The target was a STAS/SEC14 domain-containing protein from Flavobacteriaceae.

Target sequence: MDQPNHTVELDFSVLQFYDYYVVSRLREDVVFDRPQVKELVEVCNHYFEDRHFVYISQRVHNYNVNPTIYLKLEEARHLCGIAIVSQKTSALNMAAFEKNFAKVPFEVFLDLKEAQKWAKQMLKERR

Starting minibinder sequence: NEEELEEYEEELEEEAINLQNALKAILDYMEEIEESDEDEEEKEKELEFLAEARKKFQKFLKEVKEEIKRVREERERERRERQ

Backbone model:
Amino acid sequence: MDQPNHTVELDFSVLQFYDYYVVSRLREDVVFDRPQVKELVEVCNHYFEDRHFVYISQRVHNYNVNPTIYLKLEEARHLCGIAIVSQKTSALNMAAFEKNFAKVPFEVFLDLKEAQKWAKQMLKERR
Amino acid sequence: NEEELEEYEEELEEEAINLQNALKAILDYMEEIEESDEDEEEKEKELEFLAEARKKFQKFLKEVKEEIKRVREERERERRERQ
Repeated sequence: MDQPNHTVELDFSVLQFYDYYVVSRLREDVVFDRPQVKELVEVCNHYFEDRHFVYISQRVHNYNVNPTIYLKLEEARHLCGIAIVSQKTSALNMAAFEKNFAKVPFEVFLDLKEAQKWAKQMLKERR
Repeated sequence: NEEELEEYEEELEEEAINLQNALKAILDYMEEIEESDEDEEEKEKELEFLAEARKKFQKFLKEVKEEIKRVREERERERRERQ
């Protein structure tokens, strides 16, 4: 039973922090653009400090993402992977295009448990 | 069936809007890079990457729009058959 260590509620997402990854569930009908990414990076950097982590985006609904946000993620100092989780076809298709902009490992999953397993494997490789 | 086609069309329309928004964001960023103080060689690399990404998004948007047209025609045909 994996309970989050800490939960943060933002206007655009609910973040559940674990030891080595964060699960972000984007709220319905929000835009995920540079201001949202800046706030997200600040919160993640504060929580993880000098620990490597994976960002898991749980996308239940359609979402609007500026794909260029991935090109400037250098401020996320210890981000080592991005996982997208969705069963909605349009979200999976859009994530595939977003992957082209990612500068860290970026994978798409149908199931949150598979994404969590991947995140733990990514962090094992960093040790 | 009619409900499944309606939901499918709605998803396609949302996808088209998201792709159009992404294309606008890419164009806006390309303009930002062109106006920046970055080294010309770096600008050229970034613009080439963004141009290629734009082509991929444009191609997929075209495919989504064609599928919306097909679904709308299917729904209209089903409506006529029920009369």

All structures and effects described here were computed, and none was confirmed by experiment.

The first design carried the binder mutations E11->D/A25->Y/E76->K. E11 had grazed target K88 and S90, A25 had rested on target N66, and E76 had no lasting contact. With these mutations, the predicted hold on the target stayed about the same, and the starting sequence remained the working design. D11 formed a salt bridge with target K88, Y25 spread over target N64 through P67, and K76 stayed clear. The added contacts brought no net benefit.

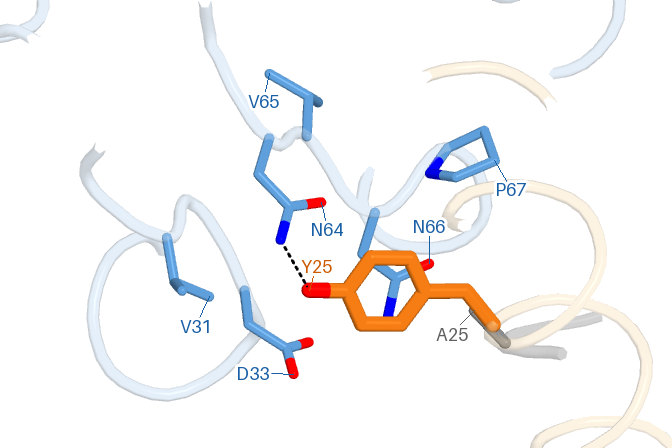
A25->Y beside target N64, V65, N66 and P67, with the old side chain in gray, the new one in orange and target residues in blue. Throughout, dashed lines are the polar contacts of just the one model drawn; a bond that most other predictions lack is treated as absent in the text.

The second design made L19->V in the binder's first helix, where the leucine had only brushed target M94. Predicted affinity stood level with that of the working design, which was kept. Valine brushed the same methionine, so shortening this side chain probably gave up little.

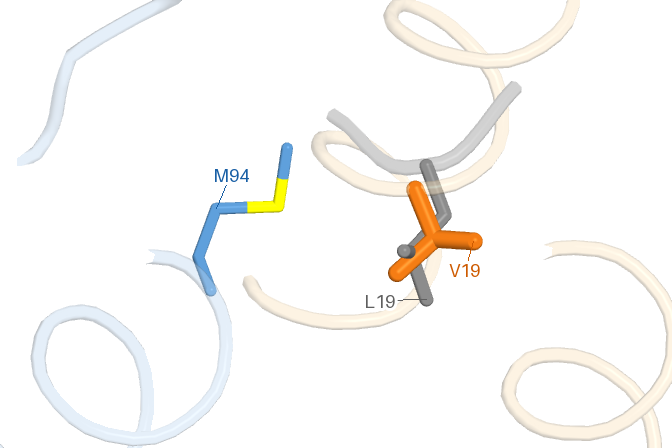
L19->V near target M94.

Next came E14->V/K56->L. Binder E14 had lain against target N62 and formed a salt bridge with target K88, while K56 had skimmed target F97 and N100. The predicted consequence for complex formation was a large loss, and the pair was dropped. The binder could no longer be placed reliably. Valine cannot pair with a lysine's charge, making the salt bridge a plausible cause, though neither mutation was tested alone.

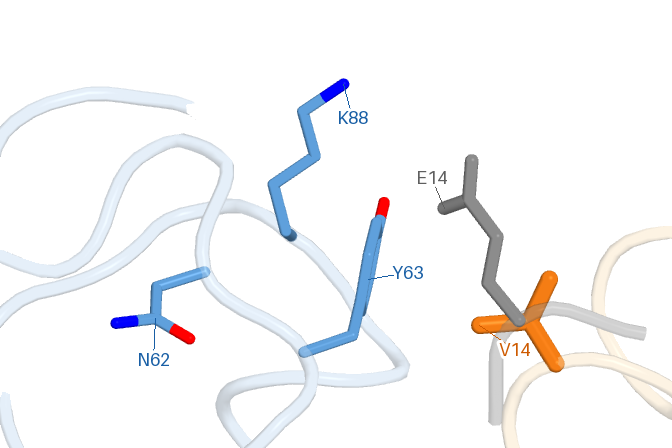
E14->V with target N62, Y63 and K88.

The fourth design combined A22->S/Y29->E. Binder A22 had sat against target P67, and Y29 against target R34, T68 and L71. The modelled grip loosened greatly, and both mutations were discarded. No trustworthy arrangement of the complex emerged. Serine added polarity beside a proline ring and glutamate replaced a broad aromatic surface with a charge, so either could have spoiled the packing.

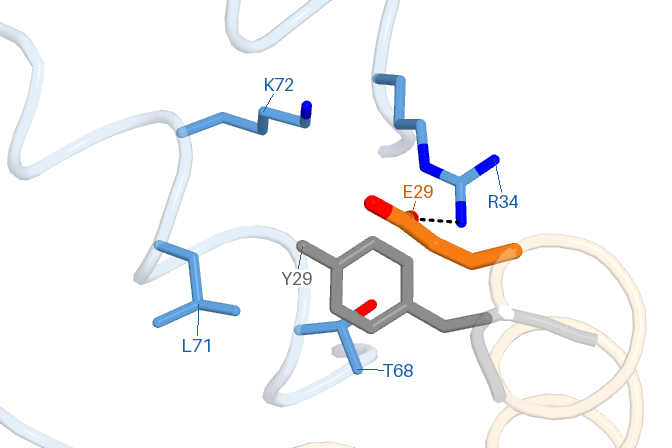
Y29->E with target R34, T68, L71 and K72.

The fifth design paired N18->A/A25->Y. Binder N18 had hydrogen-bonded to target N62 and the backbone of target Y63, and A25 had touched target N66. Predicted affinity rose above that of the starting sequence, and this became the working design. A18 met target M94, as did binder L19, while Y25 covered target D33, V65, N66 and P67. Binder E11 also engaged target S90. Buried surface may have outweighed the lost hydrogen bonds, but the tyrosine had brought no net gain with its earlier partners, so the credit belonged to the pair.

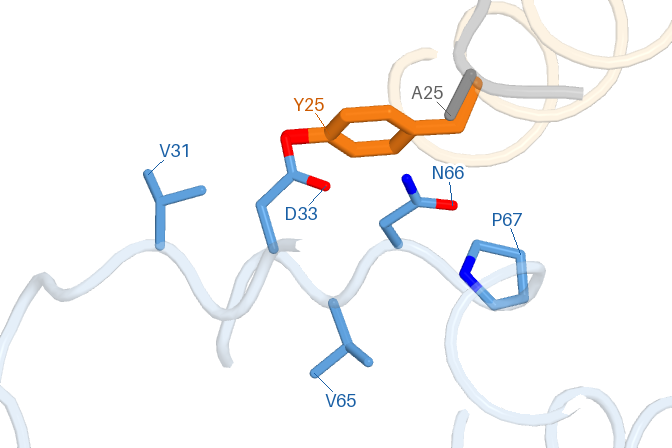
A25->Y with target D33, V65, N66 and P67.

The sixth design reversed a charge with E15->K. The glutamate had leaned on target S90 and hydrogen-bonded to target N93. Complex formation was predicted to suffer heavily, and E15 was retained. The model found no dependable placement for the binder. Lysine cannot accept a hydrogen bond as glutamate does, and its positive charge may have been unwelcome in a region that includes target K88.

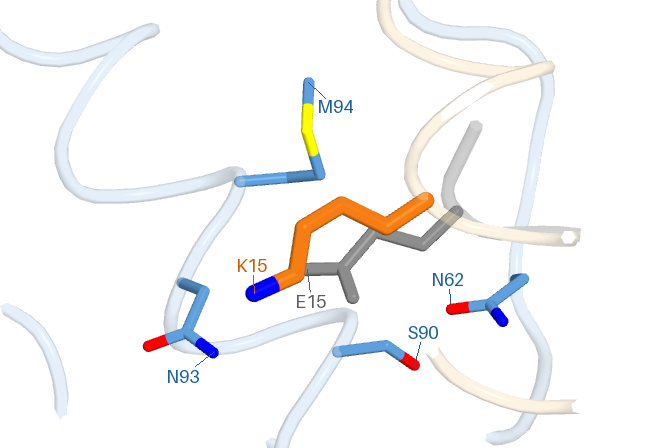
E15->K with target N62, S90, N93 and M94.

In E32->L/F49->Y, the original glutamate had formed a salt bridge with target R34, and the phenylalanine, on the binder's second helix, had nestled against target L71 and F101. Together the mutations sharply weakened the predicted hold and were set aside. L32 made no lasting contact. Y49 kept target L71 and hydrogen-bonded to the backbone of target N100, but left F101. The lost charge pair, the lost aromatic packing or both could have been responsible.

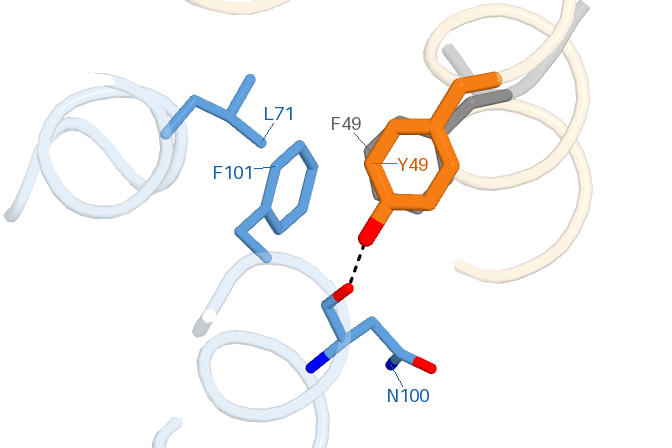
F49->Y with target L71, N100 and F101.

The eighth design added a hydroxyl through F60->Y, at a binder position that had contacted target N93 and F97. Expected affinity matched that of the working design, so nothing was carried forward. Tyrosine stayed on target F97 and hydrogen-bonded to target N93, while binder E11 lost a bond to the backbone of target T89. A new hydrogen bond often earns little, because both partners must first give up water.

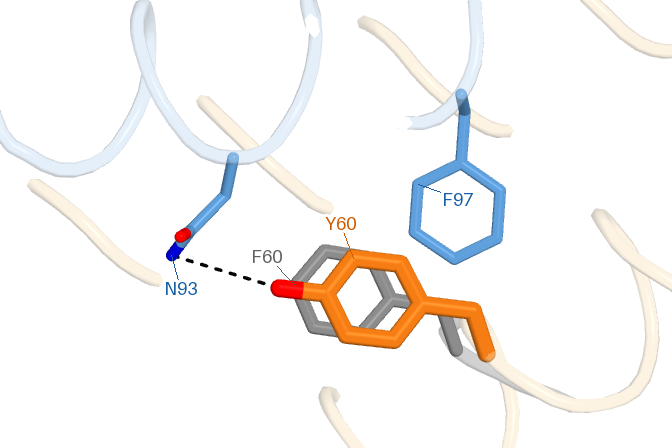
F60->Y with target N93 and F97.

The ninth design introduced E15->S/Y25->S. Binder E15 had engaged target S90 and N93, and Y25 had covered target D33 and V65 through P67. The computed result was a large loss in binding, and the working design stood. S15 scarcely reached its former partners, S25 kept only target N66, and binder E11 lost its contacts with target S90. Serine was probably too short at one or both sites. Both substitutions tried at position 15 had thus accompanied steep predicted losses.

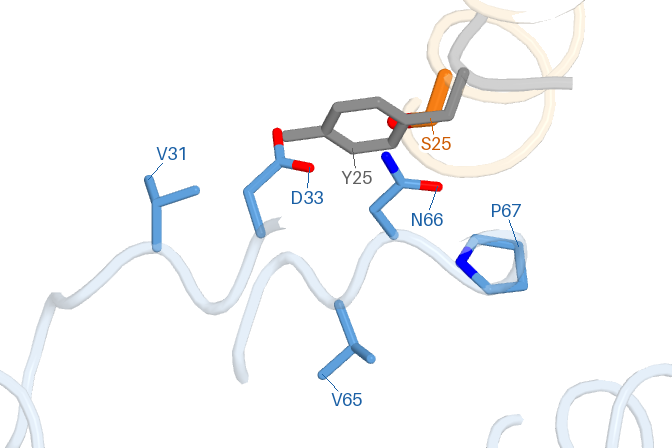
Y25->S with target D33, V65, N66 and P67.

The tenth design made F57->L, where the binder's ring had touched target P67, F97 and F101. The predicted grip held steady, and the mutation was not adopted. Leucine contacted only target F97, which gained binder I26 as a partner and lost binder F60. Despite its many neighbors, the ring at position 57 appeared dispensable.

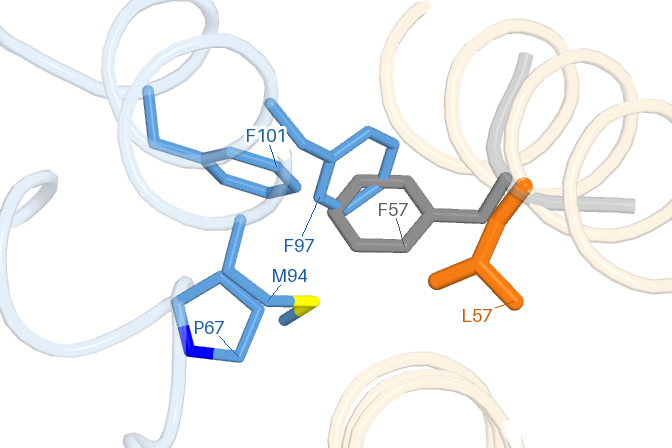
F57->L with target P67, M94, F97 and F101.

Then came A53->F, at a binder alanine that had rested on target F101. Predicted affinity fell below that of the working design, which was kept. The new ring touched target N100 and F101, but binder K56 lost a hydrogen bond to N100 and binder E11 lost its contacts with target S90. The rigid, bulky ring may have nudged the binder out of its preferred position.

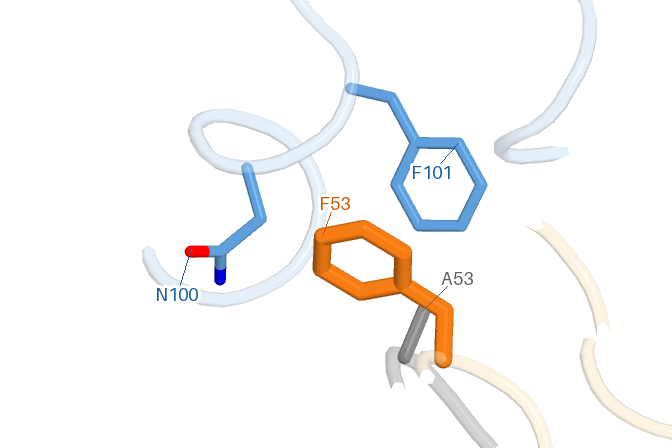
A53->F with target N100 and F101.

The twelfth design combined Y29->I/E38->M. Binder Y29 had lain across target R34, T68, L71 and K72, while E38, in the binder's loop, had only grazed K72. Modelled complex formation took a large loss, and neither mutation was kept. The binder's placement became uncertain. Both designs lacking Y29 had ended this way, suggesting that its ring mattered and that a branched hydrophobic side chain was no substitute, although each had a second mutation.

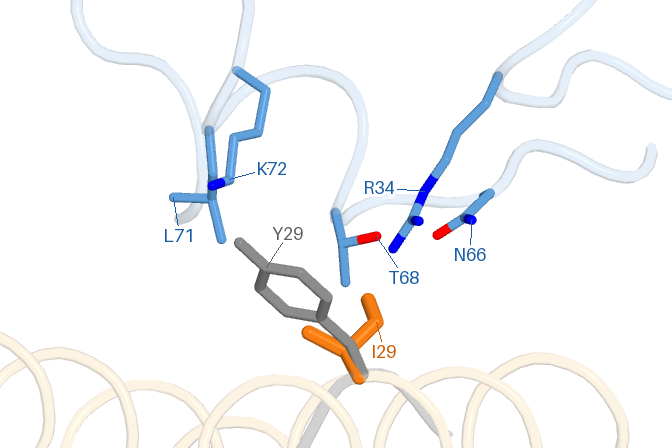
Y29->I, laid onto the earlier design's pose, with target R34, T68, L71 and K72.

The thirteenth design, A53->Q, returned to the binder alanine beside target F101. With glutamine present, the predicted hold tightened, giving a new working design. Q53 kept the contact with target F101 and hydrogen-bonded to target N100, which lost its bond to binder K56. That bond had also vanished with phenylalanine, so its loss could not explain the difference. Glutamine's flexible stem and polar tip probably suited a site where an aromatic ring adjoins an amide.

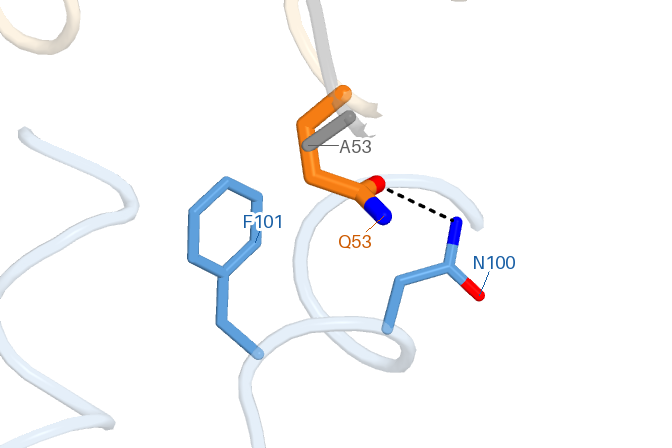
A53->Q with target N100 and F101.

The fourteenth design made F57->A, removing the binder ring that had touched target P67, F97 and F101. Predicted affinity stood above that of the working design, and the mutation was carried forward. Alanine touched only target F97, binder I26 also reached F97, and binder Y25 gained packing and a hydrogen bond with target N64. Leucine had produced the same I26 contact without a gain, though before Q53 was present. The smaller alanine may have left more room for the first helix to settle.

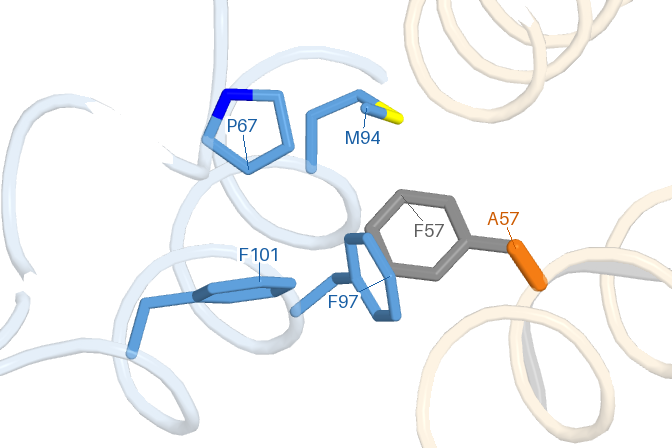
F57->A with target P67, M94, F97 and F101.

The fifteenth design made Y8->Q, at a binder position with no lasting target contact. It made little difference to predicted binding, and Y8 was kept. Glutamine likewise stayed clear of the target. Binder Y25 lost its contacts with target N64, which suggested that those alone had not explained the preceding gain.

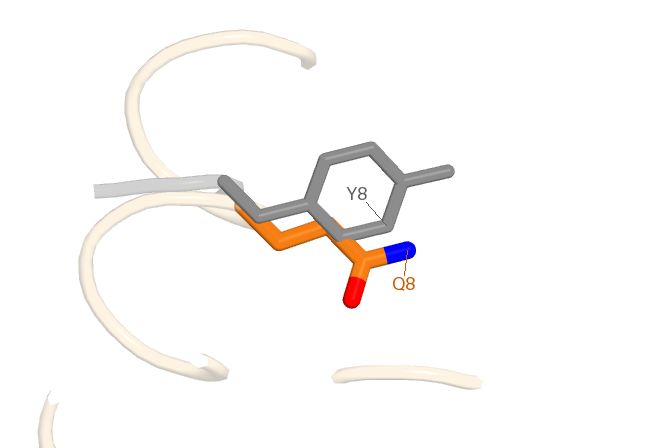
Y8->Q, with no target residue close enough to be drawn.

The sixteenth design brought together E11->D/L19->F/F60->L. Binder E11 had touched target K88 and hydrogen-bonded to the backbone of target T89, L19 had met target M94, and F60 had rested on target F97. The predicted hold tightened, and this became the working design. D11 hydrogen-bonded to the backbone of target T89 and S90 and to the S90 side chain. F19 reached both target M94 and F97, while L60 only brushed F97. The shorter acid may have fitted the start of the target's helix, and the ring at 19 may have taken over from that at 60, but their contributions were not separated.

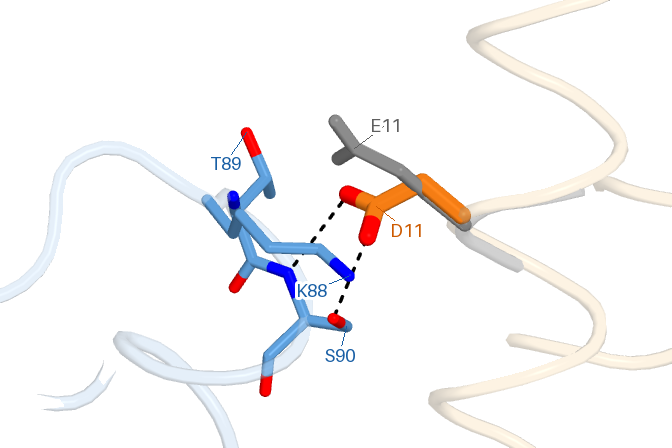
E11->D with target K88, T89 and S90.

This design was the best overall, with a confidently modelled interface and predicted binding far better than at the start. It carried E11->D/N18->A/L19->F/A25->Y/A53->Q/F57->A/F60->L.

Final sequence: NEEELEEYEEDLEEEAIAFQNALKYILDYMEEIEESDEDEEEKEKELEFLAEQRKKAQKLLKEVKEEIKRVREERERERRERQ

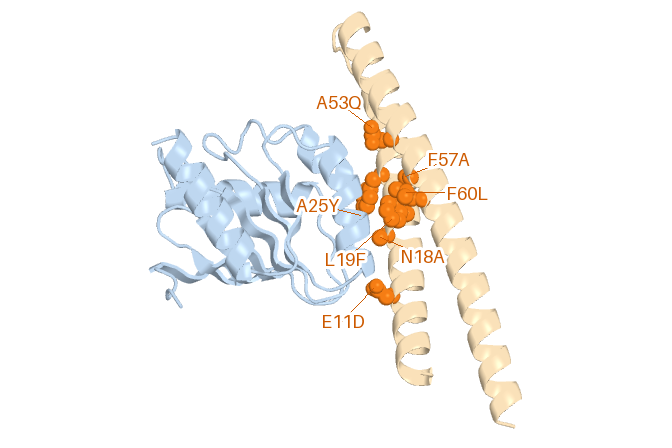
The final complex, with the target in pale blue, the binder in pale orange and side chains that differ from the start as orange spheres.

Taken together, the predictions favored a nonpolar core flanked by polar anchors. Target M94, F97 and F101 were covered by binder A18, F19, I26, F49 and A57, and target P67 by binder A22. Tyrosines at binder positions 25 and 29 covered target N64 through T68, with Y29 extending to target R34, L71 and K72. Acids were favored at binder positions 11, 14 and 15, facing target K88 through N93, and at 32, facing target R34. The evidence for many of these came from contacts or combined mutations.

Single mutations gave the clearest guidance: the predictions favored glutamate over lysine at binder position 15, glutamine at 53 and a small side chain at 57. They argued against a bulky ring at 53 and, less directly, against removing Y29 or the salt bridges. More contacts alone did not ensure better predicted binding.